Substitutions in a minibinder designed against a Microcella RNA ligase superfamily protein

The target was a 2'-5' RNA ligase superfamily protein from Microcella.

Target sequence: MLRFAVVSFLEPVALDSEYAAGALPLHVTLLSSASTDADLGQVAEAVEQAVAAFPGFAARGGDDEEHDDGTEVTLLDEAGEIVDAHRALIGELRDLGVRVDDPGRVGRGFRPAVSITAEERIERGERVELRAVAILDCAPEGDGSRRRVIDQMPLL

Starting binder sequence: MVEIKKIKDFDELMSFLREHFPEILRELRKANGGKGTPMLYPEEGEDGKPYLYIEINNEKLDEVFKNKLKELFEEYGVDVKVELVN

In silico complex, binder last:
């Protein structure tokens, strides 16, 4: 069973890079943690189909939001293309038996945002352009505290 | 005989990329042996010529792979520059 997420790092990272789950570089989440019995090749094809029609994604930093676990994100304004890509992604993944961990954050509950780290964040009004989409393994070797970049593809 | 239109500037490069992007991604993934998709950075050089930088995130890069990347674009007059990154 593959446990995965779909993200866009603001600065693309190397394949097979690993991070602690709470220490990812700045990113936008396109699909939070989910699981499937499909293999990586099937998931990668679905992601590719969903995003290849979009000529890159631009948005602007908006208000910050604090989640219940104390993590903080910067919501994105003017993020219609990111919302559209999220919808396409969900549509392509539906046939793969994908189960999302948090259904409230999918579809109408999806709110595009950039993570905030201890060292770096985007500012309100800052223009953000996404240049790539990555697939993360959310439990490399069964270890749910780790994230590994197992695929990445460019956007225009 | 059909002549291949050459890409002359950055706007034409971007139009070509937008028109063919799913096919380009598929061919790059195939050329990389199915191991992810190389990053593409369309650029405009100081000389006004369009370039395509391709960053390979693969420990192995051989001449067959480099030639496949060049064949995808150079028949259209686009210079391809390949860099290996870690």
């Amino acid at each position: 069973m593959l446990r995965f997420a779909v993200v866009s790092f603001l600065e693309p990272v190397a394949l097979d890079s690993e991070y602690a789950a709470g220490a990812l570089p700045l990113h936008v989440t396109l699909l939070s943690s989910a699981s499937t019995d499909a293999d990586l090749g099937q998931v990668a094809e679905a992601v590719e189909q969903a995003v290849a029609a979009f000529p890159g994604f631009a948005a602007r930093g908006g208000d910050d939001e604090e989640h219940d676990d104390g993590t903080e994100v910067t919501l994105l304004d003017e993020a219609g293309e990111i919302v559209d890509a999220h919808r396409a992604l969900i549509g392509e993944l539906r046939d793969l038996g994908v189960r999302v961990d948090d259904p409230g954050r999918v579809g109408r509950g999806f709110r595009p945002a950039v993570s905030i780290t201890a060292e770096e964040r985007i500012e309100r009004g800052e223009r953000v352009e996404l240049r790539a989409v990555a697939i993360l393994d959310c439990a490399p070797e069964g270890d749910g505290s780790r994230r590994r970049v197992i695929d990445q593809m460019p956007l225009l | 005989m059909v002549e291949i239109k050459k890409i002359k500037d950055f706007d034409e490069l971007m139009s070509f990329l937008r028109e063919h992007f799913p096919e380009i991604l598929r061919e790059l993934r195939k050329a990389n042996g199915g191991k992810g998709t190389p990053m593409l950075y369309p650029e405009e050089g100081e000389d006004g010529k369009p370039y395509l930088y391709i960053e390979i995130n693969n420990e192995k890069l051989d001449e067959v792979f480099k030639n496949k990347l060049k064949e995808l674009f150079e028949e259209y007059g686009v210079d391809v520059k390949v860099e290996l990154v870690n």

All structures and binding outcomes here were computed rather than measured, so experiments might show otherwise.

Step 1. The net predicted effect of P22L was improved binding. In the binder's first helix, P22 had touched only target A52, whereas leucine also reached E48 and Q49 on the same target helix. Binder R26 gained a salt bridge with E48 and a hydrogen bond to Q49, although R18 lost target P55 and L25 lost E48. Leucine probably covered this surface more fully, and it suits a helix better than proline. The variant became the template, the design on which subsequent substitutions were made.

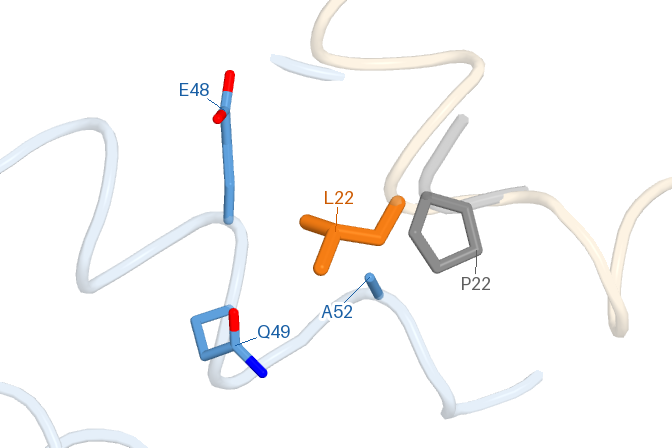
P22L beside target E48, Q49 and A52, with the old side chain in gray, the new one in orange and target residues in blue. Throughout, dashed lines are the polar contacts of just the one model drawn; the discussion ignores those that don't recur across predictions.

Step 2. When R26K+R29E+K35R was compared with the template, predicted binding strongly favored the template. The variant could not be placed reliably on the target. Binder R29, in the first helix, had formed salt bridges with target E48 and D151, which a glutamate would be expected to repel. R26 had also engaged E48, while K35, in a loop, had only grazed target L15. Charge reversal was a plausible cause, but was not isolated.

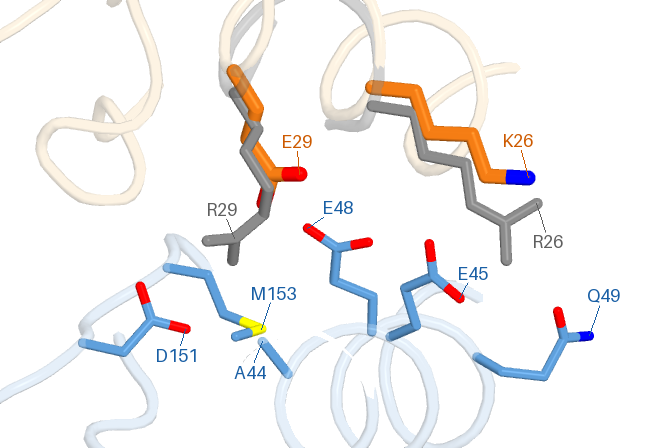
R29E and R26K superimposed on the template's pose, near target E45, E48, Q49 and D151.

Step 3. The computed affinity of the L22V variant came out behind that of the template. Valine kept the contact with target A52 but lost E48 and Q49, leaving the footprint that proline had made. This suggested that leucine's reach mattered, and that hydrophobicity alone was insufficient. L22 was retained.

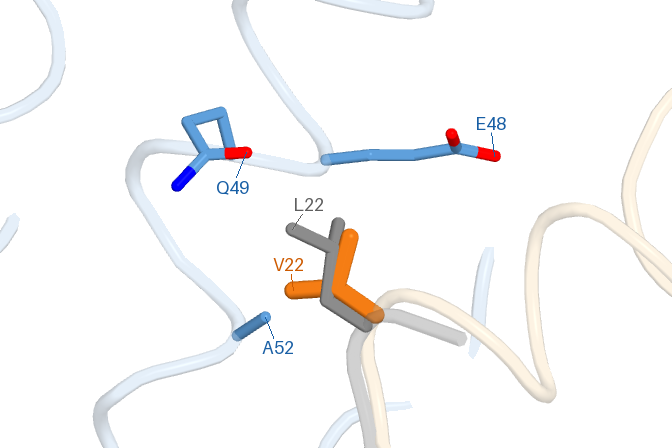
L22V with target E48, Q49 and A52.

Step 4. In the R29M+M39R+L40W mutant, predicted binding was greatly diminished, and no dependable complex emerged. Methionine could not reproduce the salt bridges of R29. In the binder's first strand, M39 had rested on target P12, A132 and P154, and L40 on P154. Adding charge and bulk against this nonpolar patch may have contributed, though the effects could not be separated.

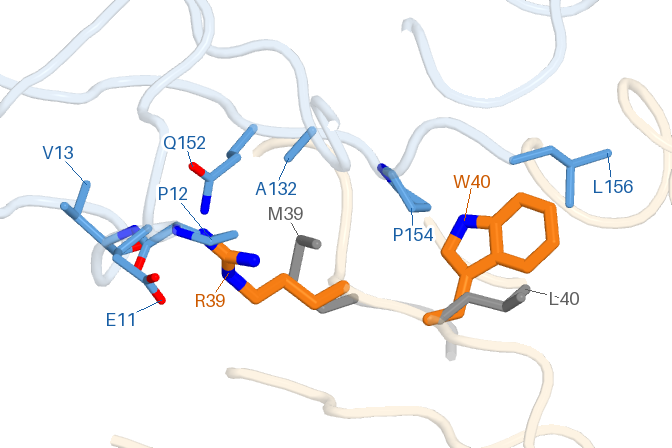
M39R and L40W superimposed on the template's pose, near target P12, A132 and P154.

Step 5. According to the model, R18N+R29G+P38S likely weakened binding severely. The binder's position became uncertain. R18, in the first helix, had lain against target L156, and P38, in the first strand, had brushed P154. Glycine removed the charged side chain at position 29 and may have loosened the helix, but no single substitution could be blamed.

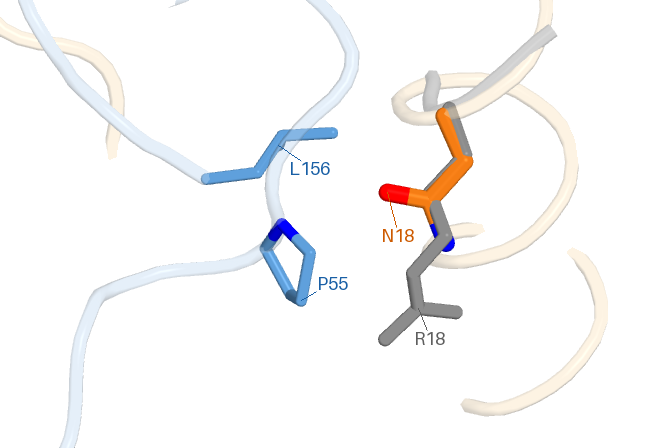
R18N superimposed on the template's pose, near target P55 and L156.

Step 6. The overall result for R29W was much poorer predicted binding. This substitution alone left the model without a trustworthy pose. Tryptophan is bulky and uncharged, and cannot pair with target E48 and D151 as arginine had. Loss of those salt bridges could therefore also have sufficed to undermine the earlier variants that replaced R29.

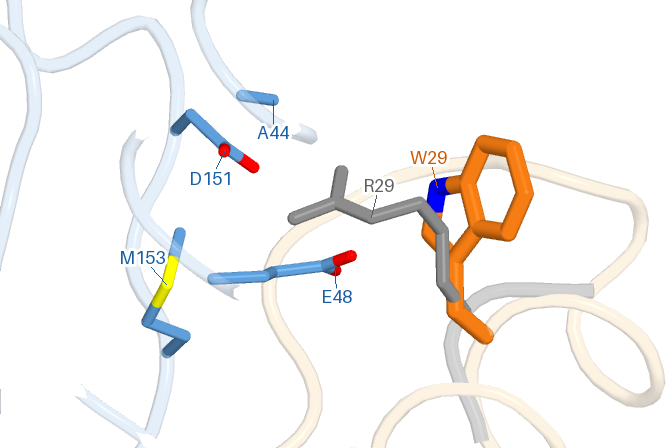
R29W superimposed on the template's pose, near target A44, E48, D151 and M153.

Step 7. Between M39E and the template, the predicted advantage in binding lay with the template. The binder adopted a different pose, in which E39 formed a salt bridge with target R87 and a hydrogen bond to the backbone of R108. A carboxylate was presumably ill suited to the nonpolar patch of P12, A132 and P154 that methionine had covered. The new polar contacts did not appear to compensate.

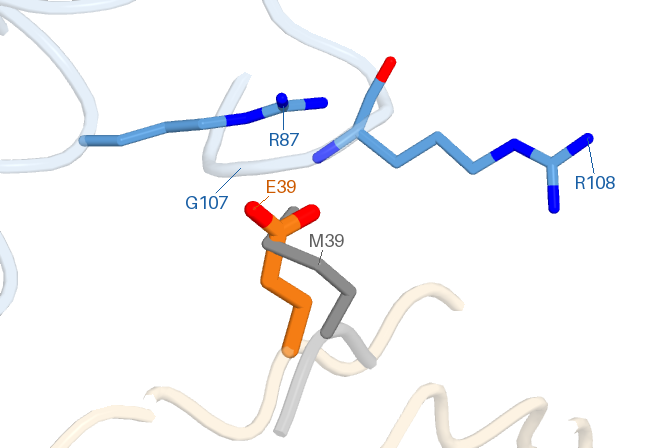
M39E near target R87, G107 and R108, with the old binder superimposed on the new pose.

Step 8. The modelled affinity of L22Q+T37V+M39V fell far behind the template's, with no credible arrangement of the complex. Glutamine put a polar group where leucine had covered the target helix, and valine shortened the side chain facing target P12 and A132. Binder T37, in the first strand, had made a backbone hydrogen bond with target Q152 and contacted M153 and P154. Valine could in principle keep that bond, so its part remained unclear.

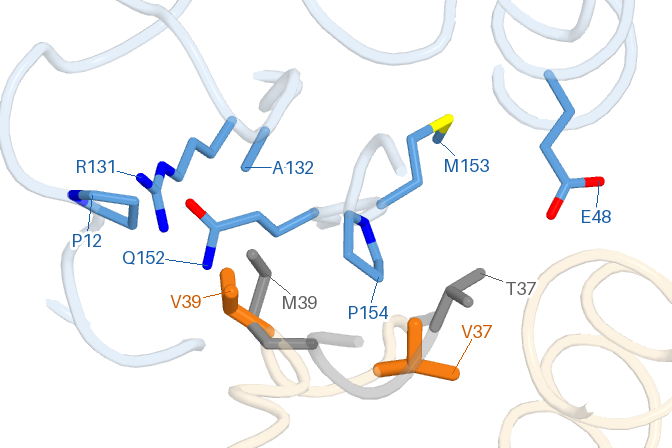
M39V and T37V with target P12, A132, Q152, M153 and P154.

Step 9. For the R29Y mutant, computed binding was sharply reduced. Again, no pose could be assigned with confidence. Tyrosine can donate a hydrogen bond, but it has no positive charge to offer target E48 and D151. Its resemblance to the tryptophan result supported the inference that this acidic site called for a long, cationic side chain.

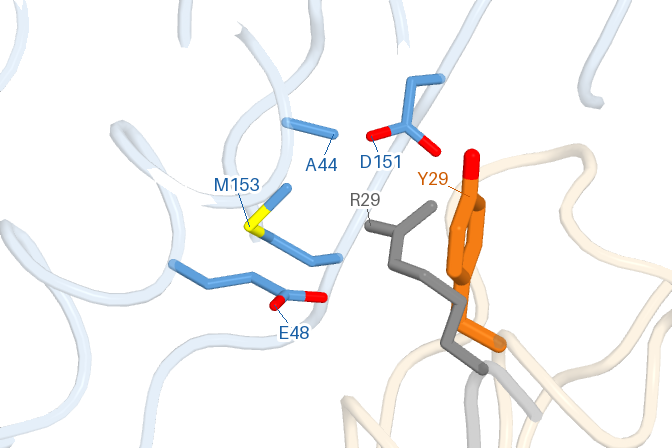
R29Y superimposed on the template's pose, near target A44, E48, D151 and M153.

Step 10. The model indicated that R26K likely had no appreciable effect on binding. Lysine gave up the bonds to target E48 and Q49 and formed a salt bridge with E45 instead, apparently an even exchange. This tolerance made R26K an unlikely sole cause of the result in step 2. The template kept R26.

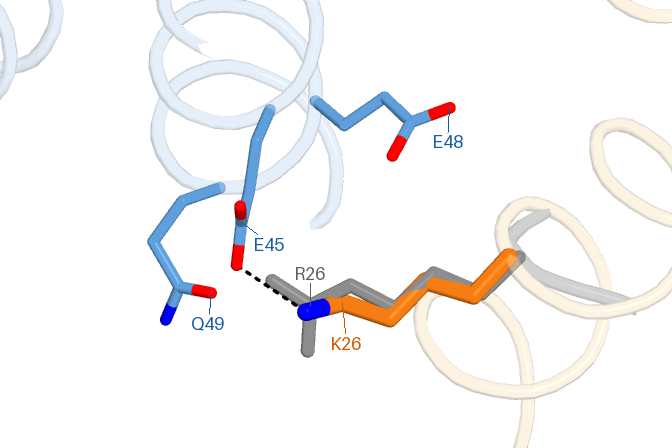
R26K with target E45, E48 and Q49.

Step 11. On balance, F21R was predicted to bind much more poorly, and its placement was unresolved. The ring of F21, in the binder's first helix, had sat among target A52, P154, L155 and L156, between the target helix and the end of the chain. Arginine would bring a charge into this hydrophobic site, probably at the cost of a central anchor.

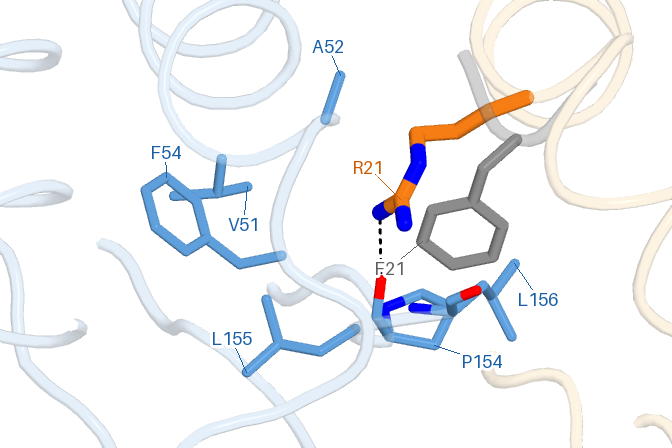
F21R with target A52, P154, L155 and L156.

Step 12. Setting L25Y+T37S+P38S against the template gave the template a large lead in predicted binding. The model found no convincing complex. L25, in the first helix, had contacted target P154, where tyrosine may have been too large. The serines also reduced the nonpolar surface that the binder's first strand presented to target M153 and P154. Neither explanation was tested alone.

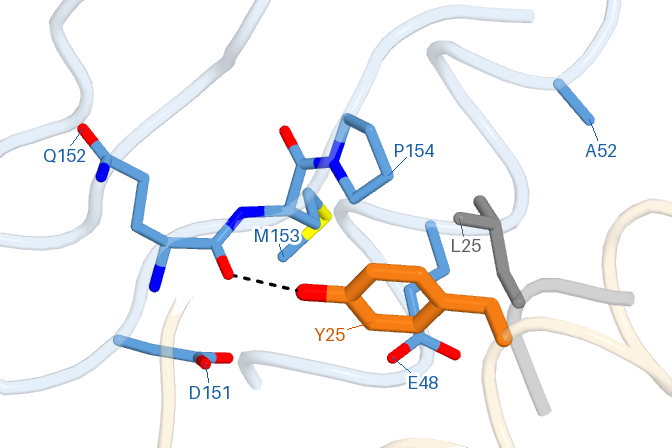
L25Y with target E48, A52, M153 and P154.

Step 13. The predicted affinity of P38L+M39W+N57H came out ahead of the template's. Leucine settled against target P154, which proline had only skimmed. Tryptophan kept target P12 and A132, left P154 and added E11 and R131. In the binder's second strand, a marginal contact from N57 to target L15 gave way to one from histidine to P12. The pose shifted, bringing binder R18 against P55 and L25 against E48 and M153, while the R26 hydrogen bond to Q49 and the T37 backbone bond to Q152 were lost. Broader packing probably outweighed these losses, though no one substitution could be credited. All three entered the template.

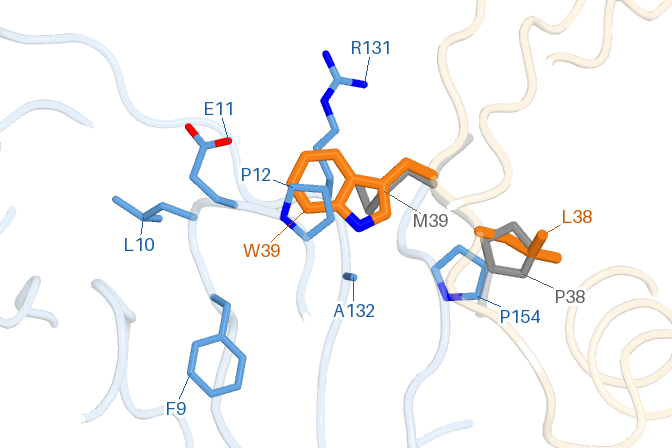
M39W and P38L near target E11, P12, R131, A132 and P154, with the old binder superimposed on the new pose.

Step 14. In the F21M+L22F+Y41L mutant, modelled binding was heavily diminished, and no reliable pose remained. The substitutions removed the ring facing target A52, L155 and L156, enlarged the side chain against the target helix, and replaced the first-strand tyrosine that had leaned on target R131. All three new residues were hydrophobic, which suggested that shape mattered at one or more of these sites.

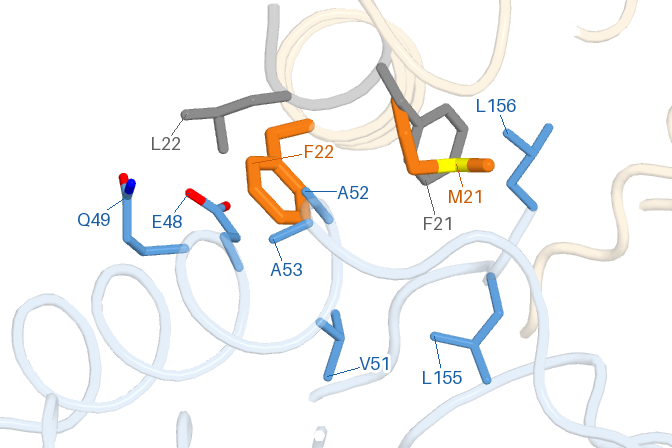
F21M and L22F superimposed on the template's pose, near target E48, Q49, A52, L155 and L156.

Step 15. By the model's account, L22I+R26S+L38K likely impaired binding greatly. The binder could not be located with any certainty. Isoleucine branches close to the backbone, like valine, and may have fitted the target helix less well than leucine. Serine could not keep the salt bridge with target E48, and lysine brought a charge toward P154. The contributions remained confounded.

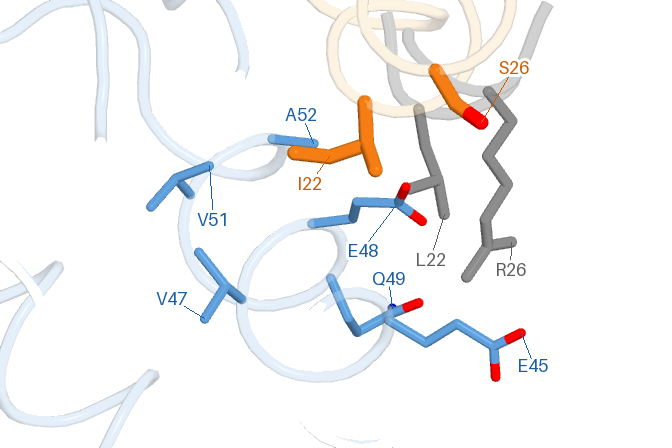
L22I and R26S superimposed on the template's pose, near target E45, E48, Q49 and A52.

Step 16. Taken together, L17F+R18K+T37G gave much poorer predicted binding. In the first helix, F17 kept leucine's contact with target L156, but K18 scarcely reached P55. T37 had contacted target Q152 and hydrogen-bonded to it and to the V13 backbone, whereas glycine made only a backbone bond to Q152. Binder L25 and R29 lost M153, and R29 lost its bond to the Q152 backbone. New contacts from binder K35 to L15, W39 to Q152 and P42 to L156 apparently did not offset this loosening, which could not be traced to one substitution.

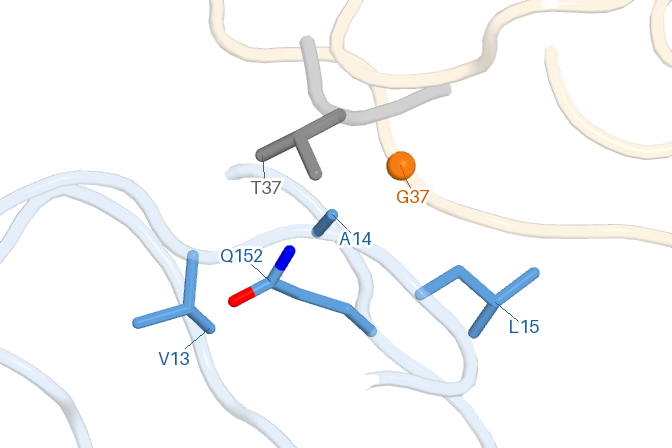
T37G with target V13, A14, L15 and Q152.

Step 17. In the comparison of Y53R+L72I+E75K with the template, predicted binding favored the variant. Position 53 lay in the binder's second strand and positions 72 and 75 in its second helix, and none touched the target consistently before or after. Elsewhere, binder M14 gained a contact with target L156, and N58 with A14. An indirect effect on the fold or charge was possible, but the contacts did not explain how the gain arose. All three substitutions were kept.

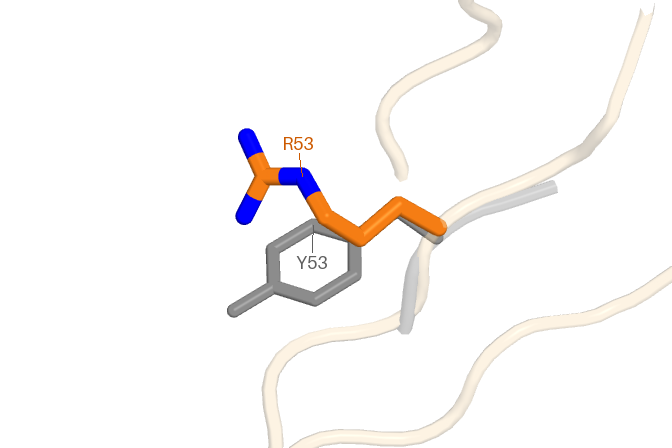
Y53R, with no target residue close enough to be drawn.

The best design was that of step 17, carrying P22L+P38L+M39W+Y53R+N57H+L72I+E75K. It was predicted to bind far better than the starting design, and its interface was modelled with confidence.

Final binder sequence: MVEIKKIKDFDELMSFLREHFLEILRELRKANGGKGTLWLYPEEGEDGKPYLRIEIHNEKLDEVFKNKLKEIFEKYGVDVKVELVN

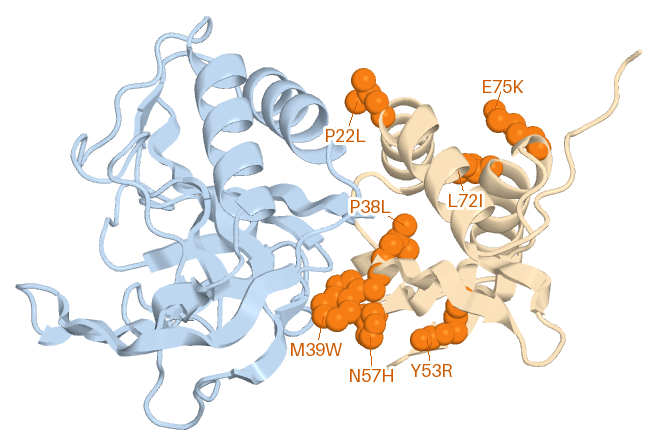
The whole final complex, with the target in pale blue, the binder in pale orange and side chains that differ from the start as orange spheres.

The predictions favored a binder that combined hydrophobic cover of the target's C-terminal residues with positive charge toward its acidic patch. In the binder's first helix, this meant phenylalanine at 21 against target A52, L155 and L156, and leucine at 22 across E48, Q49 and A52, supported by M14, L17, R18 and L25. Arginine at 29, bridging target E48 and D151, was present in every favored design, while position 26 accepted arginine or lysine.

In the first strand, the favored arrangement had threonine at 37 hydrogen-bonded to target V13 and Q152, leucines at 38 and 40 against P154, and a large hydrophobic side chain at 39 over P12. Y41 lay against target R131 and, from the second strand, H57 against P12. These preferences were less certain, since most came from combined substitutions.

The clearest things to avoid, according to the predictions, were an aromatic residue at 29, arginine at 21, a short side chain such as valine at 22, and glutamate at 39. Combinations that included glycine or serine at 37 also fared badly in the model.